Side-chain replacements in a nanobody directed at a fungal EthD domain-containing protein

A helical phenylalanine marked the site studied on the target, an EthD domain-containing protein from leotiomyceta. Around it lay aliphatic and charged helix residues and a hydrophobic patch of strand. The binder was a 124-residue nanobody. All structures and outcomes below came from computational prediction, and none was measured in a laboratory.

Target sequence: MVYNSTVLYPNDEGATFDLKYYVDVHMPIVMKYWSKHGLRGYQLINYDTSFDGSKRYNLGAILTWDSKESIKNAVADEASKNVFQDVPNFTNRRAHFLVGDFVANESHQ

Starting nanobody: QVQLVESGGGSVQAGGSLRLSCAASGSVSSIITMAWFRQAPGKGREGVAVINFGIQYADAVKGRFTISQDNAKNTLYLQMNSLKPEDTAMYYCAATSRKFLEWSDIKPENFKYWGQGTQVTVSS

A model of the two together, with the target as the first chain:
């Protein structure tokens, strides 16, 4: 049963985010270390704004995993320090990290 | 190759406050997750608070204790307010290169580096 992790990078005062580095350098590091743990893929969202006119987050990363256990194993692998240590190279903020089930999926043609 | 040194322990009456510090030195780049543990006499070592993906606390200390971190000084803090006799324990700073999805994984065998501990004694 596939499972989600969502990573949201805040846009509060003083926050910085290097999108090119994230896409071109950081995400390849993530795939290098986490594909063997069941990371299937990702979608990256460069947010423009929220409906209230604010921009609370710079970027969201939607990761799809084989299971919740896949995420647990990935983040607990000592080699994953290579992913976590890279974060200062693209942002000065701690991400908001969410995990959850996909409870519905509906497509319209 | 990572050294952790706690300080700030002591004796206080119930209702009092203490602030613990843990200075990290050595190969600090190996530190990804830091936590406070405690061990009361005759009991096992238990998790108190952790800075992981976010901050988490043991139920017994929620609302009374605050964990924080100063990355520039590689120092972890535990502000302990409204202390109770049940908080009497040896308090340990711990660190690891791992992250954890659930509180149930915040246990001694999952942390590689340990300080010597600092005693906290709360008298009624």
């Amino acid at each position: 049963m596939v499972y989600n992790s969502t990573v949201l990078y805040p846009n509060d005062e003083g926050a910085t985010f290097d999108l090119k580095y994230y896409v071109d350098v950081h995400m390849p590091i993530v795939m290098k270390y986490w594909s063997k743990h069941g990371l299937r893929g990702y979608q990256l969202i460069n947010y423009d704004t929220s409906f209230d006119g604010s921009k609370r987050y710079n970027l969201g990363a939607i990761l799809t995993w084989d299971s919740k256990e896949s995420i647990k194993n990935a983040v607990a692998d000592e080699a994953s320090k290579n992913v976590f240590q890279d974060v200062p190279n693209f942002t000065n903020r701690r991400a908001h990290f969410l995990v959850g089930d996909f409870v519905a999926n509906e497509s319209h043609q | 190759q990572v050294q952790l040194v706690e300080s700030g322990g002591g004796s206080v009456q119930a209702g009092g406050s203490l602030r613990l510090s843990c200075a990290a030195s050595g190969s600090v780049s190996s530190i990804i997750t830091m936590a406070w543990f405690r061990q009361a006499p005759g009991k096992g070592r238990e998790g108190v608070a952790v800075i992981n993906f976010g901050i988490q606390y043991a139920d017994a200390v929620k609302g009374r204790f605050t964990i924080s971190q100063d990355n520039a000084k590689n120092t972890l803090y535990l502000q302990m307010n409204s202390l109770k006799p049940e908080d009497t324990a040896m308090y340990y700073c711990a660190a690891t290169s791992r992250k954890f999805l659930e509180w149930s994984d915040i246990k001694p065998e999952n942390f590689k580096y340990w300080g010597q501990g600092t005693q906290v004694t709360v008298s009624s």

Residues were numbered sequentially along each chain, without an antibody numbering scheme. In the starting model, the nanobody's CDR1 loop lay against target Lys81, Phe84 and Gln85, while CDR2 reached Val75, Phe84, Arg94 and Phe97. CDR3 followed the target from Lys68 to Glu78 and also touched Phe84 and Val99. Every replacement was made in the running best, initially the starting nanobody.

Design 1. The replacements were p.Ile51Met and p.Glu102Val. Ile51 in CDR2 had only grazed target Arg94, whereas Glu102 in CDR3 had formed a salt bridge with target Lys68. Predicted binding by the variant trailed that of the running best by a wide margin. No reliable pose emerged. Valine cannot pair with a lysine's charge, which may explain the loss, although the methionine could also have contributed.

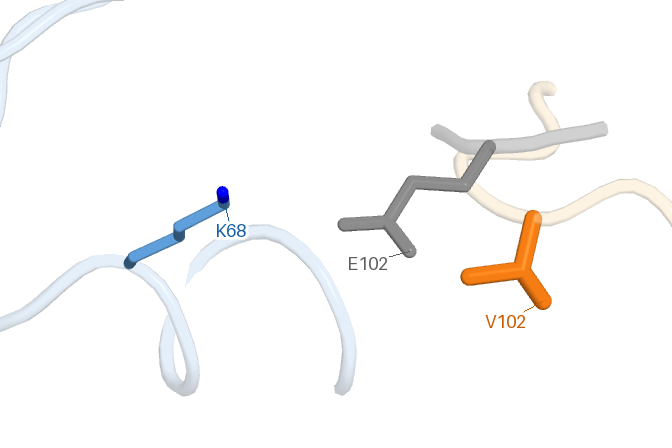
Close-up of p.Glu102Val beside target Lys68, with the old side chain gray, the new one orange and target residues blue. Throughout, dashed lines are the polar contacts of just the one model drawn; the discussion ignores those that don't recur across predictions.

Design 2. Here p.Phe53Tyr was combined with p.Phe100Leu. Phe53 in CDR2 had rested against target Val75, Phe84 and Phe97, and Phe100 in CDR3 had brushed Val75. The pair was evaluated for its effect on predicted binding, and the call was strongly unfavorable. The nanobody could not be placed with confidence. A hydroxyl may have suited that nonpolar patch poorly, but the replacements were not separated here.

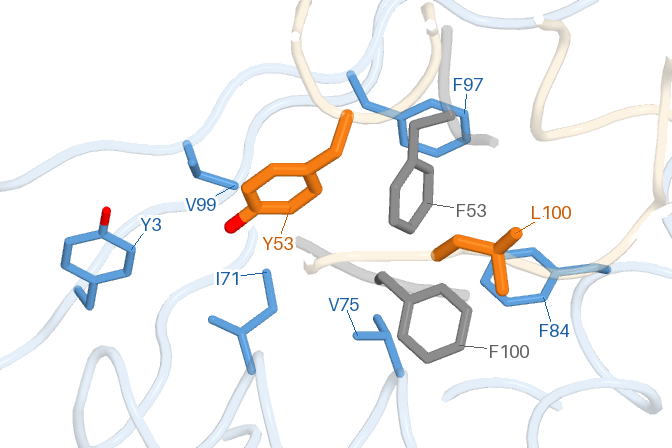
Close-up of p.Phe53Tyr and p.Phe100Leu, with target residues including Val75, Phe84 and Phe97.

Design 3. The single replacement p.Phe53Val removed the ring that had contacted target Val75, Phe84 and Phe97. Swapping in valine was predicted to leave the nanobody a much weaker binder, and no dependable pose was found. Valine is hydrophobic but short, and probably could not span the patch as the ring had.

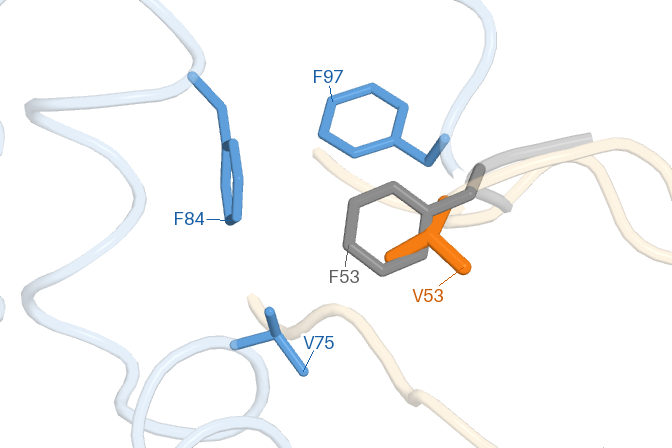
Close-up of p.Phe53Val with target Val75, Phe84 and Phe97.

Design 4. This design paired p.Ser29Ala with p.Ile51Pro. Ser29 in CDR1 had made a backbone hydrogen bond to target Gln85, and Ile51 had scarcely reached target Arg94. Modelled binding fell far short of that of the running best, and placement was uncertain. Alanine retains the backbone groups, so suspicion fell more on proline, which might have distorted the base of CDR2. Neither was tested alone.

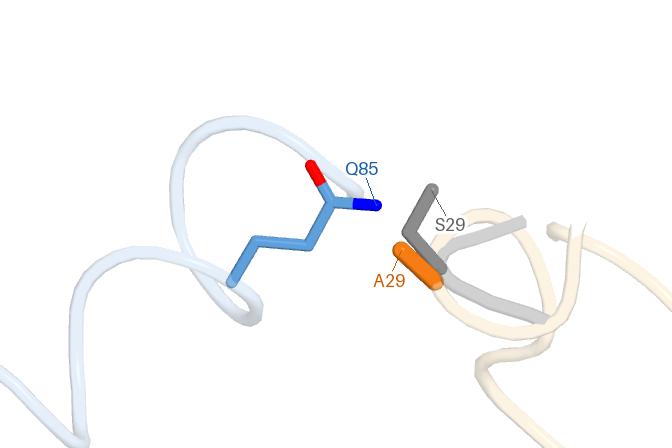
Close-up of p.Ser29Ala near target Gln85, with the variant laid onto the earlier pose.

Design 5. The replacement p.Ile32Leu altered a CDR1 residue that had leaned on target Lys81 and Phe84. Its computed effect on binding was unfavorable. Leu32 kept Lys81 but lost Phe84, while binder Leu101 exchanged target Lys68 for Val75. Because these isomers differ only in branching, isoleucine's shape probably fitted the target's ring better.

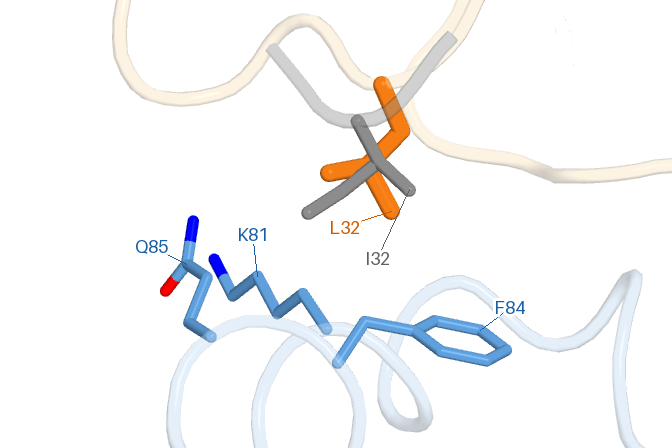
Close-up of p.Ile32Leu with target Lys81, Phe84 and Gln85.

Design 6. In CDR3, p.Leu101Ile changed a residue nestled among target Lys68, Ile71, Lys72 and Val99. The swap was expected to leave the nanobody a weaker binder. Ile101 held the helix contacts but no longer reached Val99 on the strand. Branching closer to the backbone may have filled this hollow less well.

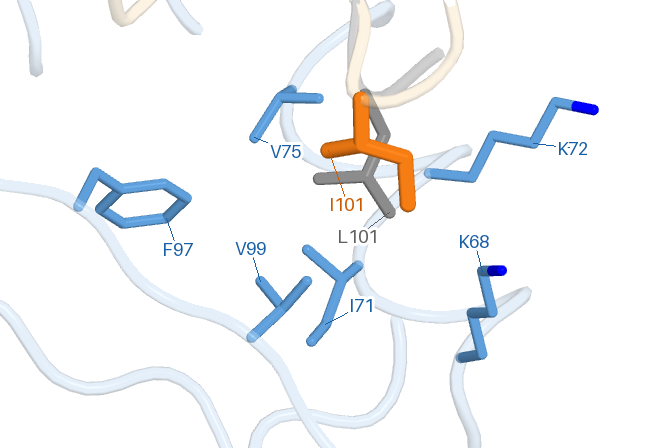
Close-up of p.Leu101Ile, with target residues including Lys68, Ile71, Lys72 and Val99.

Design 7. The replacements p.Ser29Tyr and p.Leu101Trp introduced large aromatic residues. Ser29 had hydrogen-bonded through its backbone to target Gln85, and Leu101 had touched target Lys68, Ile71, Lys72 and Val99. Predicted binding lagged far behind that of the running best, with no credible pose. Tryptophan may have overfilled the hollow, though crowding by the tyrosine could not be excluded.

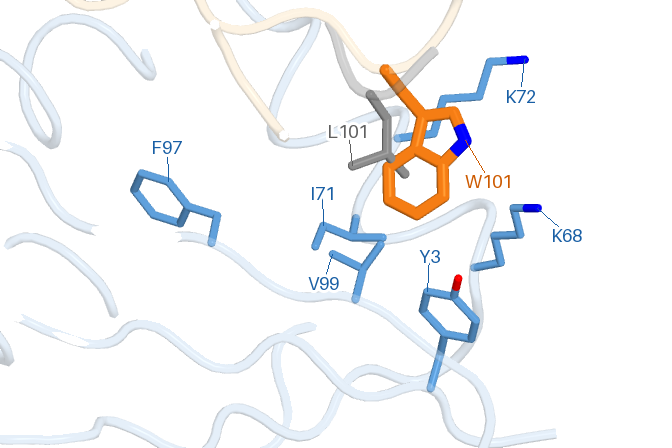
Close-up of p.Leu101Trp, with target residues including Lys68, Ile71, Lys72 and Val99.

Design 8. Here p.Phe53Ala accompanied p.Lys99Leu. Phe53 had covered target Val75, Phe84 and Phe97. Lys99 in CDR3 had lain against Val75 and Phe84, with a backbone-to-backbone hydrogen bond to Val75. The call on predicted binding was unfavorable, and the pose shifted. Ala53 retained only target Phe97, and Leu99 only its packing on Val75. Binder Ser29 left target Gln85 for the Thr91 backbone and Asn92, and binder Ser30 met target Pro88. Binder Ile32 lost target Lys81, and binder Arg98 lost its hydrogen bond to target Ala76. Uncovering Phe84 may have let the nanobody slide. The contacts did not explain why this pair fared less badly than p.Phe53Val.

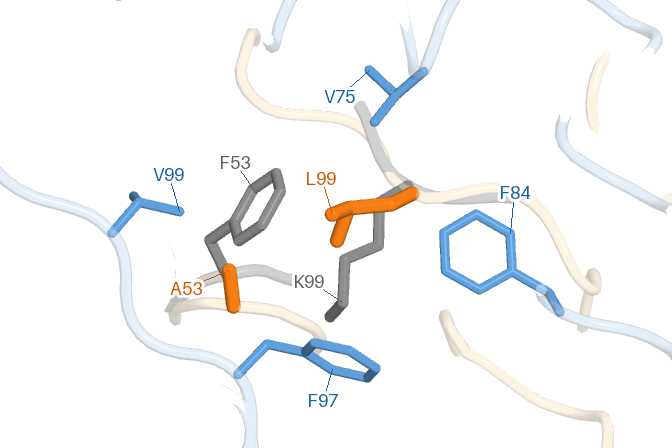
Close-up of p.Phe53Ala and p.Lys99Leu with target Val75, Phe84, Phe97 and Val99, the old binder laid onto the new pose.

Design 9. This design combined p.Ser29Lys with p.Lys99Leu. Ser29 had bonded to target Gln85, and Lys99 had engaged target Val75 and Phe84. Together the swaps were predicted to make a far weaker binder, for which no trustworthy pose was obtained. Leucine may have lacked the reach of the lysine's chain, and the new positive charge in CDR1 may have been unwelcome near target Lys81. Their shares remained unresolved.

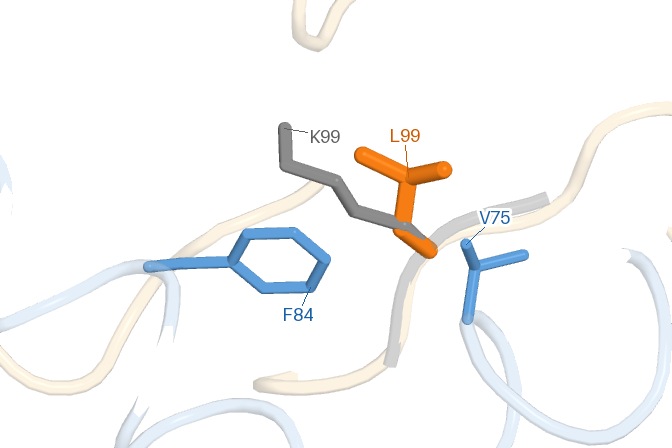
Close-up of p.Lys99Leu with target Val75 and Phe84.

Design 10. The replacement p.Arg98Trp affected a CDR3 residue that had hydrogen-bonded to the backbone of target Ala76 and lain against Ala76 and Glu78. Computed binding was far below that of the running best, and the pose was unresolved. A rigid, neutral indole probably could not reproduce arginine's flexible hydrogen bonding or its charge beside an acidic residue.

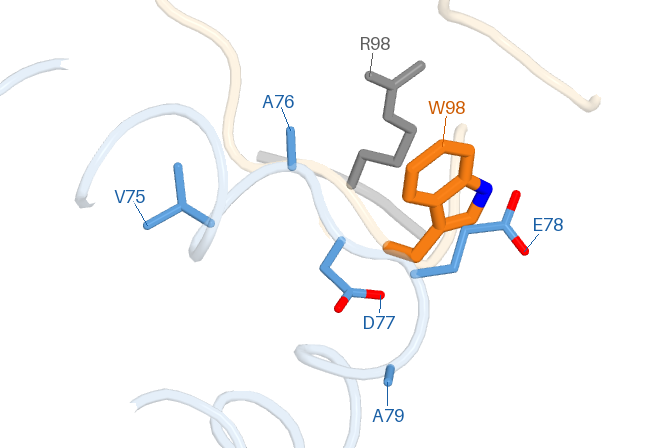
Close-up of p.Arg98Trp with target Val75 to Ala79, the variant laid onto the earlier pose.

Design 11. In CDR1, p.Ser30Glu changed a residue that had made only glancing contact with target Gln85. Its effect on predicted binding was judged favorable. Glu30 formed a salt bridge with target Lys81, and binder Ser97 gained packing against target Glu78. The longer, acidic side chain apparently supplied a charge partner without displacing an important contact. This design became the running best, and p.Ser30Glu was carried forward.

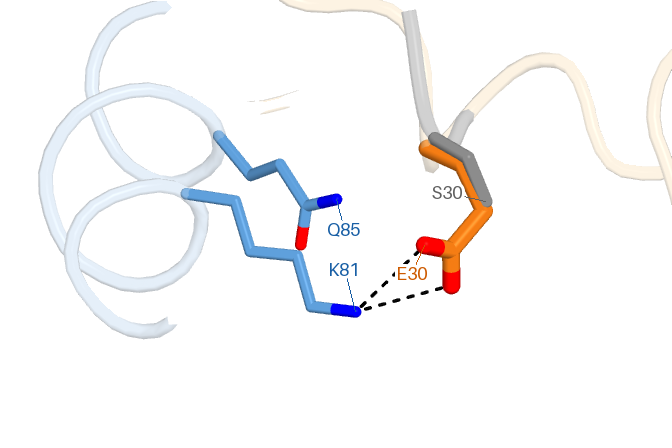
Close-up of p.Ser30Glu with target Lys81 and Gln85.

Design 12. The replacement p.Phe53Val was made again, now alongside Glu30, where Phe53 still touched target Val75, Phe84 and Phe97. The swap was expected to leave a much weaker binder. A pose was obtained this time, in which Val53 reached only target Phe97 and binder Ser97 lost contact with target Lys81. The added salt bridge apparently could not compensate for the missing ring.

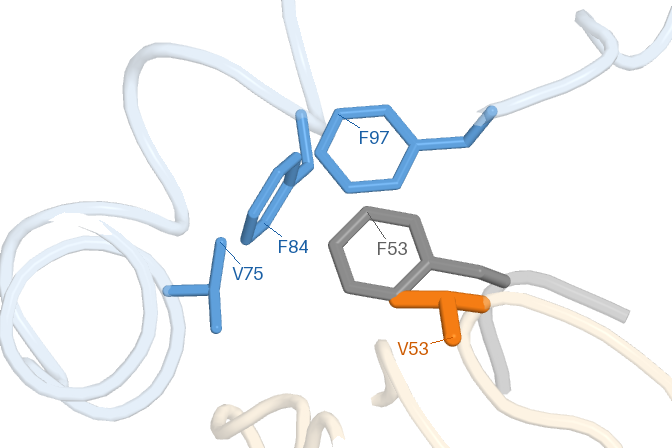
Close-up of p.Phe53Val with target Val75, Phe84 and Phe97.

Design 13. Next, p.Phe53Tyr alone added a hydroxyl to the ring lying against target Val75, Phe84 and Phe97. Modelled binding trailed that of the running best by a large margin. Tyr53 kept Val75 and Phe97 but lost Phe84. An aromatic ring was thus not sufficient, perhaps because accommodating its polar tip disturbed the fit.

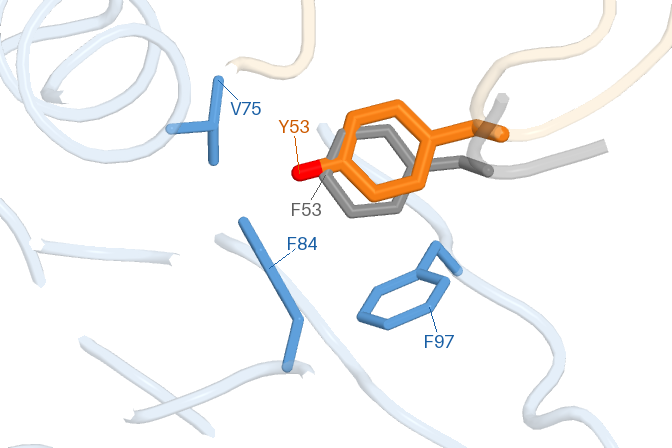
Close-up of p.Phe53Tyr with target Val75, Phe84 and Phe97.

Design 14. The replacements were p.Phe53Pro and p.Lys99Tyr. Both original residues had touched target Val75 and Phe84. Phe53 had also met target Phe97, and the Lys99 backbone had bonded to the backbones of target Val75 and Ala76. The computed verdict on binding was strongly unfavorable, with no settled pose. Losing the Phe53 ring might have sufficed, so little could be concluded about the tyrosine.

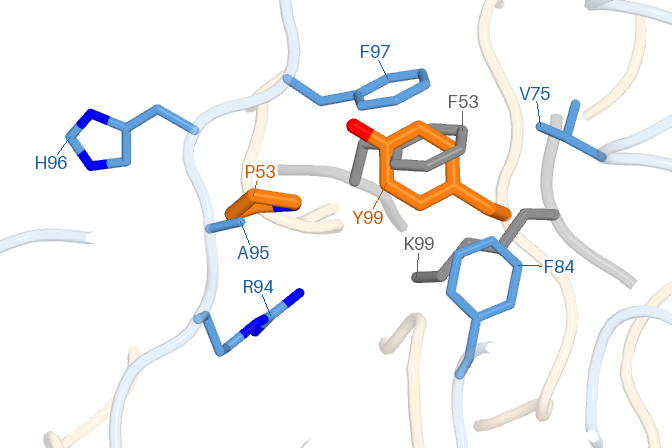
Close-up of p.Phe53Pro and p.Lys99Tyr, with target residues including Val75, Phe84 and Phe97.

Design 15. In CDR3, p.Ser97Gly was paired with p.Phe100Tyr. Ser97 had rested on target Glu78 and Lys81, while Phe100 had skimmed target Val75. The swaps were predicted to leave a weaker binder. Gly97 hardly touched Glu78, although Tyr100 gained target Ala76 and binder Ile32 gained target Gln85. The Glu30 salt bridge disappeared, as did the packing of binder Lys99 on Val75. Glycine may have loosened the loop, but its effect was not isolated.

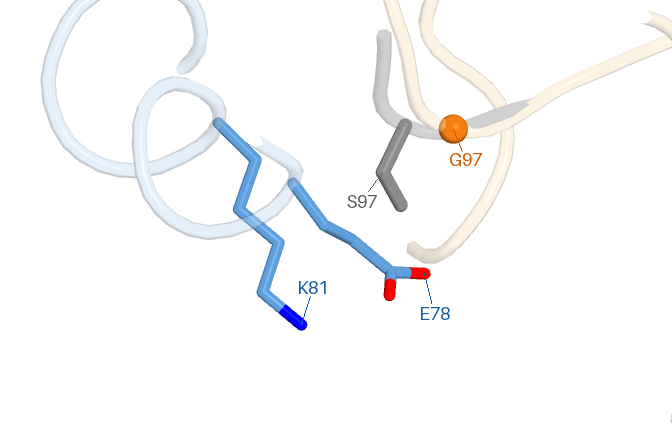
Close-up of p.Ser97Gly with target Glu78 and Lys81.

Design 16. This design joined p.Gly54Lys to p.Arg98Gln. Gly54 in CDR2 had had no consistent target contact, whereas Arg98 had bonded to the target Ala76 backbone and touched Ala76 and Glu78. Predicted binding fell far behind that of the running best, and the nanobody could not be reliably positioned. Glutamine, like tryptophan, lacks arginine's charge, which offered one explanation, though the added lysine might also have interfered.

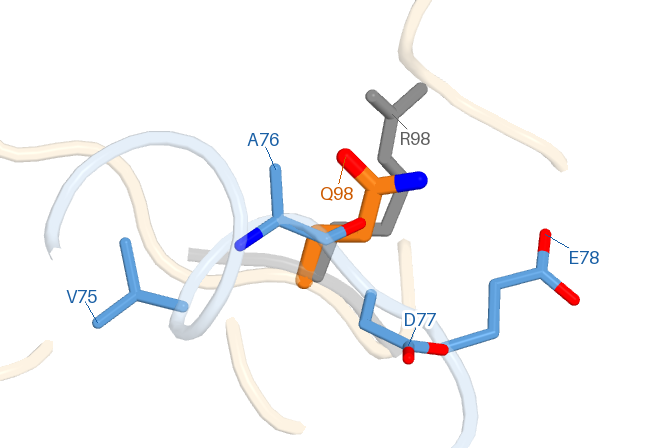
Close-up of p.Arg98Gln with target Val75 to Glu78, the variant laid onto the earlier pose.

Design 17. Here p.Ser29Asn was combined with p.Gly54Asp. Ser29 had made the backbone hydrogen bond to target Gln85, and Gly54 had had no lasting partner on the target. The call on predicted binding was favorable. Asn29 preserved the hydrogen bond, Asp54 made no persistent contact, and binder Leu101 gained target Val75. These contacts did not explain the improvement, and neither replacement could be credited alone. Both were retained in the new running best.

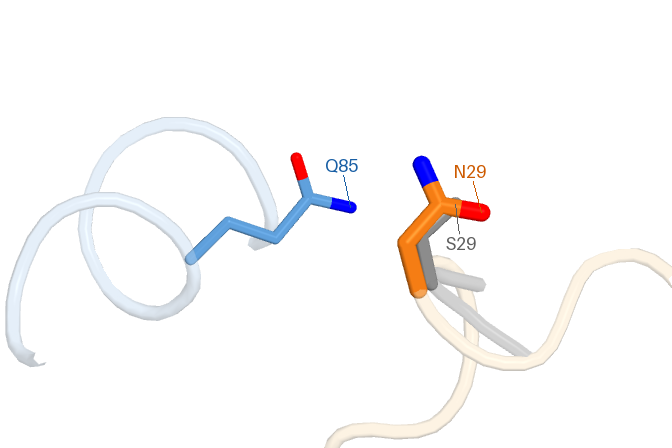
Close-up of p.Ser29Asn with target Gln85.

Design 17 was the best overall, carrying p.Ser29Asn, p.Ser30Glu and p.Gly54Asp. It was predicted to bind better than the starting nanobody, and its interface was modelled with moderate confidence.

Final nanobody: QVQLVESGGGSVQAGGSLRLSCAASGSVNEIITMAWFRQAPGKGREGVAVINFDIQYADAVKGRFTISQDNAKNTLYLQMNSLKPEDTAMYYCAATSRKFLEWSDIKPENFKYWGQGTQVTVSS

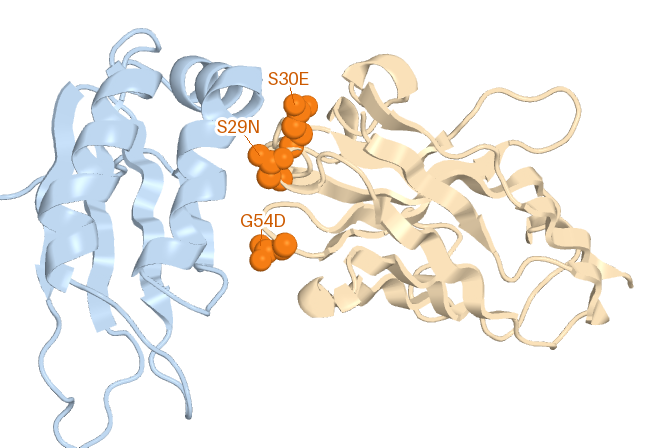
The whole final complex, with the target pale blue, the binder pale orange and side chains that differ from the start as orange spheres.

The predictions favored a closely fitted nonpolar center on target Val75, Phe84 and Phe97, supplied by binder Phe53 and flanked by Ile32 and the long chain of Lys99. Leucine was preferred at binder position 101, against target Lys68, Ile71, Lys72 and, in the final model, Val75. Around this center they favored complementary charge, with binder Glu30, Glu102 and Asp105 opposite target Lys81, Lys68 and Lys72, respectively. Of these, only Glu30 was tested in isolation, and Asp105 was never varied. Binder Arg98 suited target Ala76 and Glu78, with Ser97 alongside. Asn29 and Asp54 were favored only as a pair.

The predictions argued against shrinking or hydroxylating Phe53, changing the branching at binder positions 32 or 101, and replacing Arg98 with tryptophan. Less certainly, since the evidence came from paired replacements, they disfavored prolines in CDR2, tryptophan at 101, glycine at 97, and the loss of Lys99 or Glu102.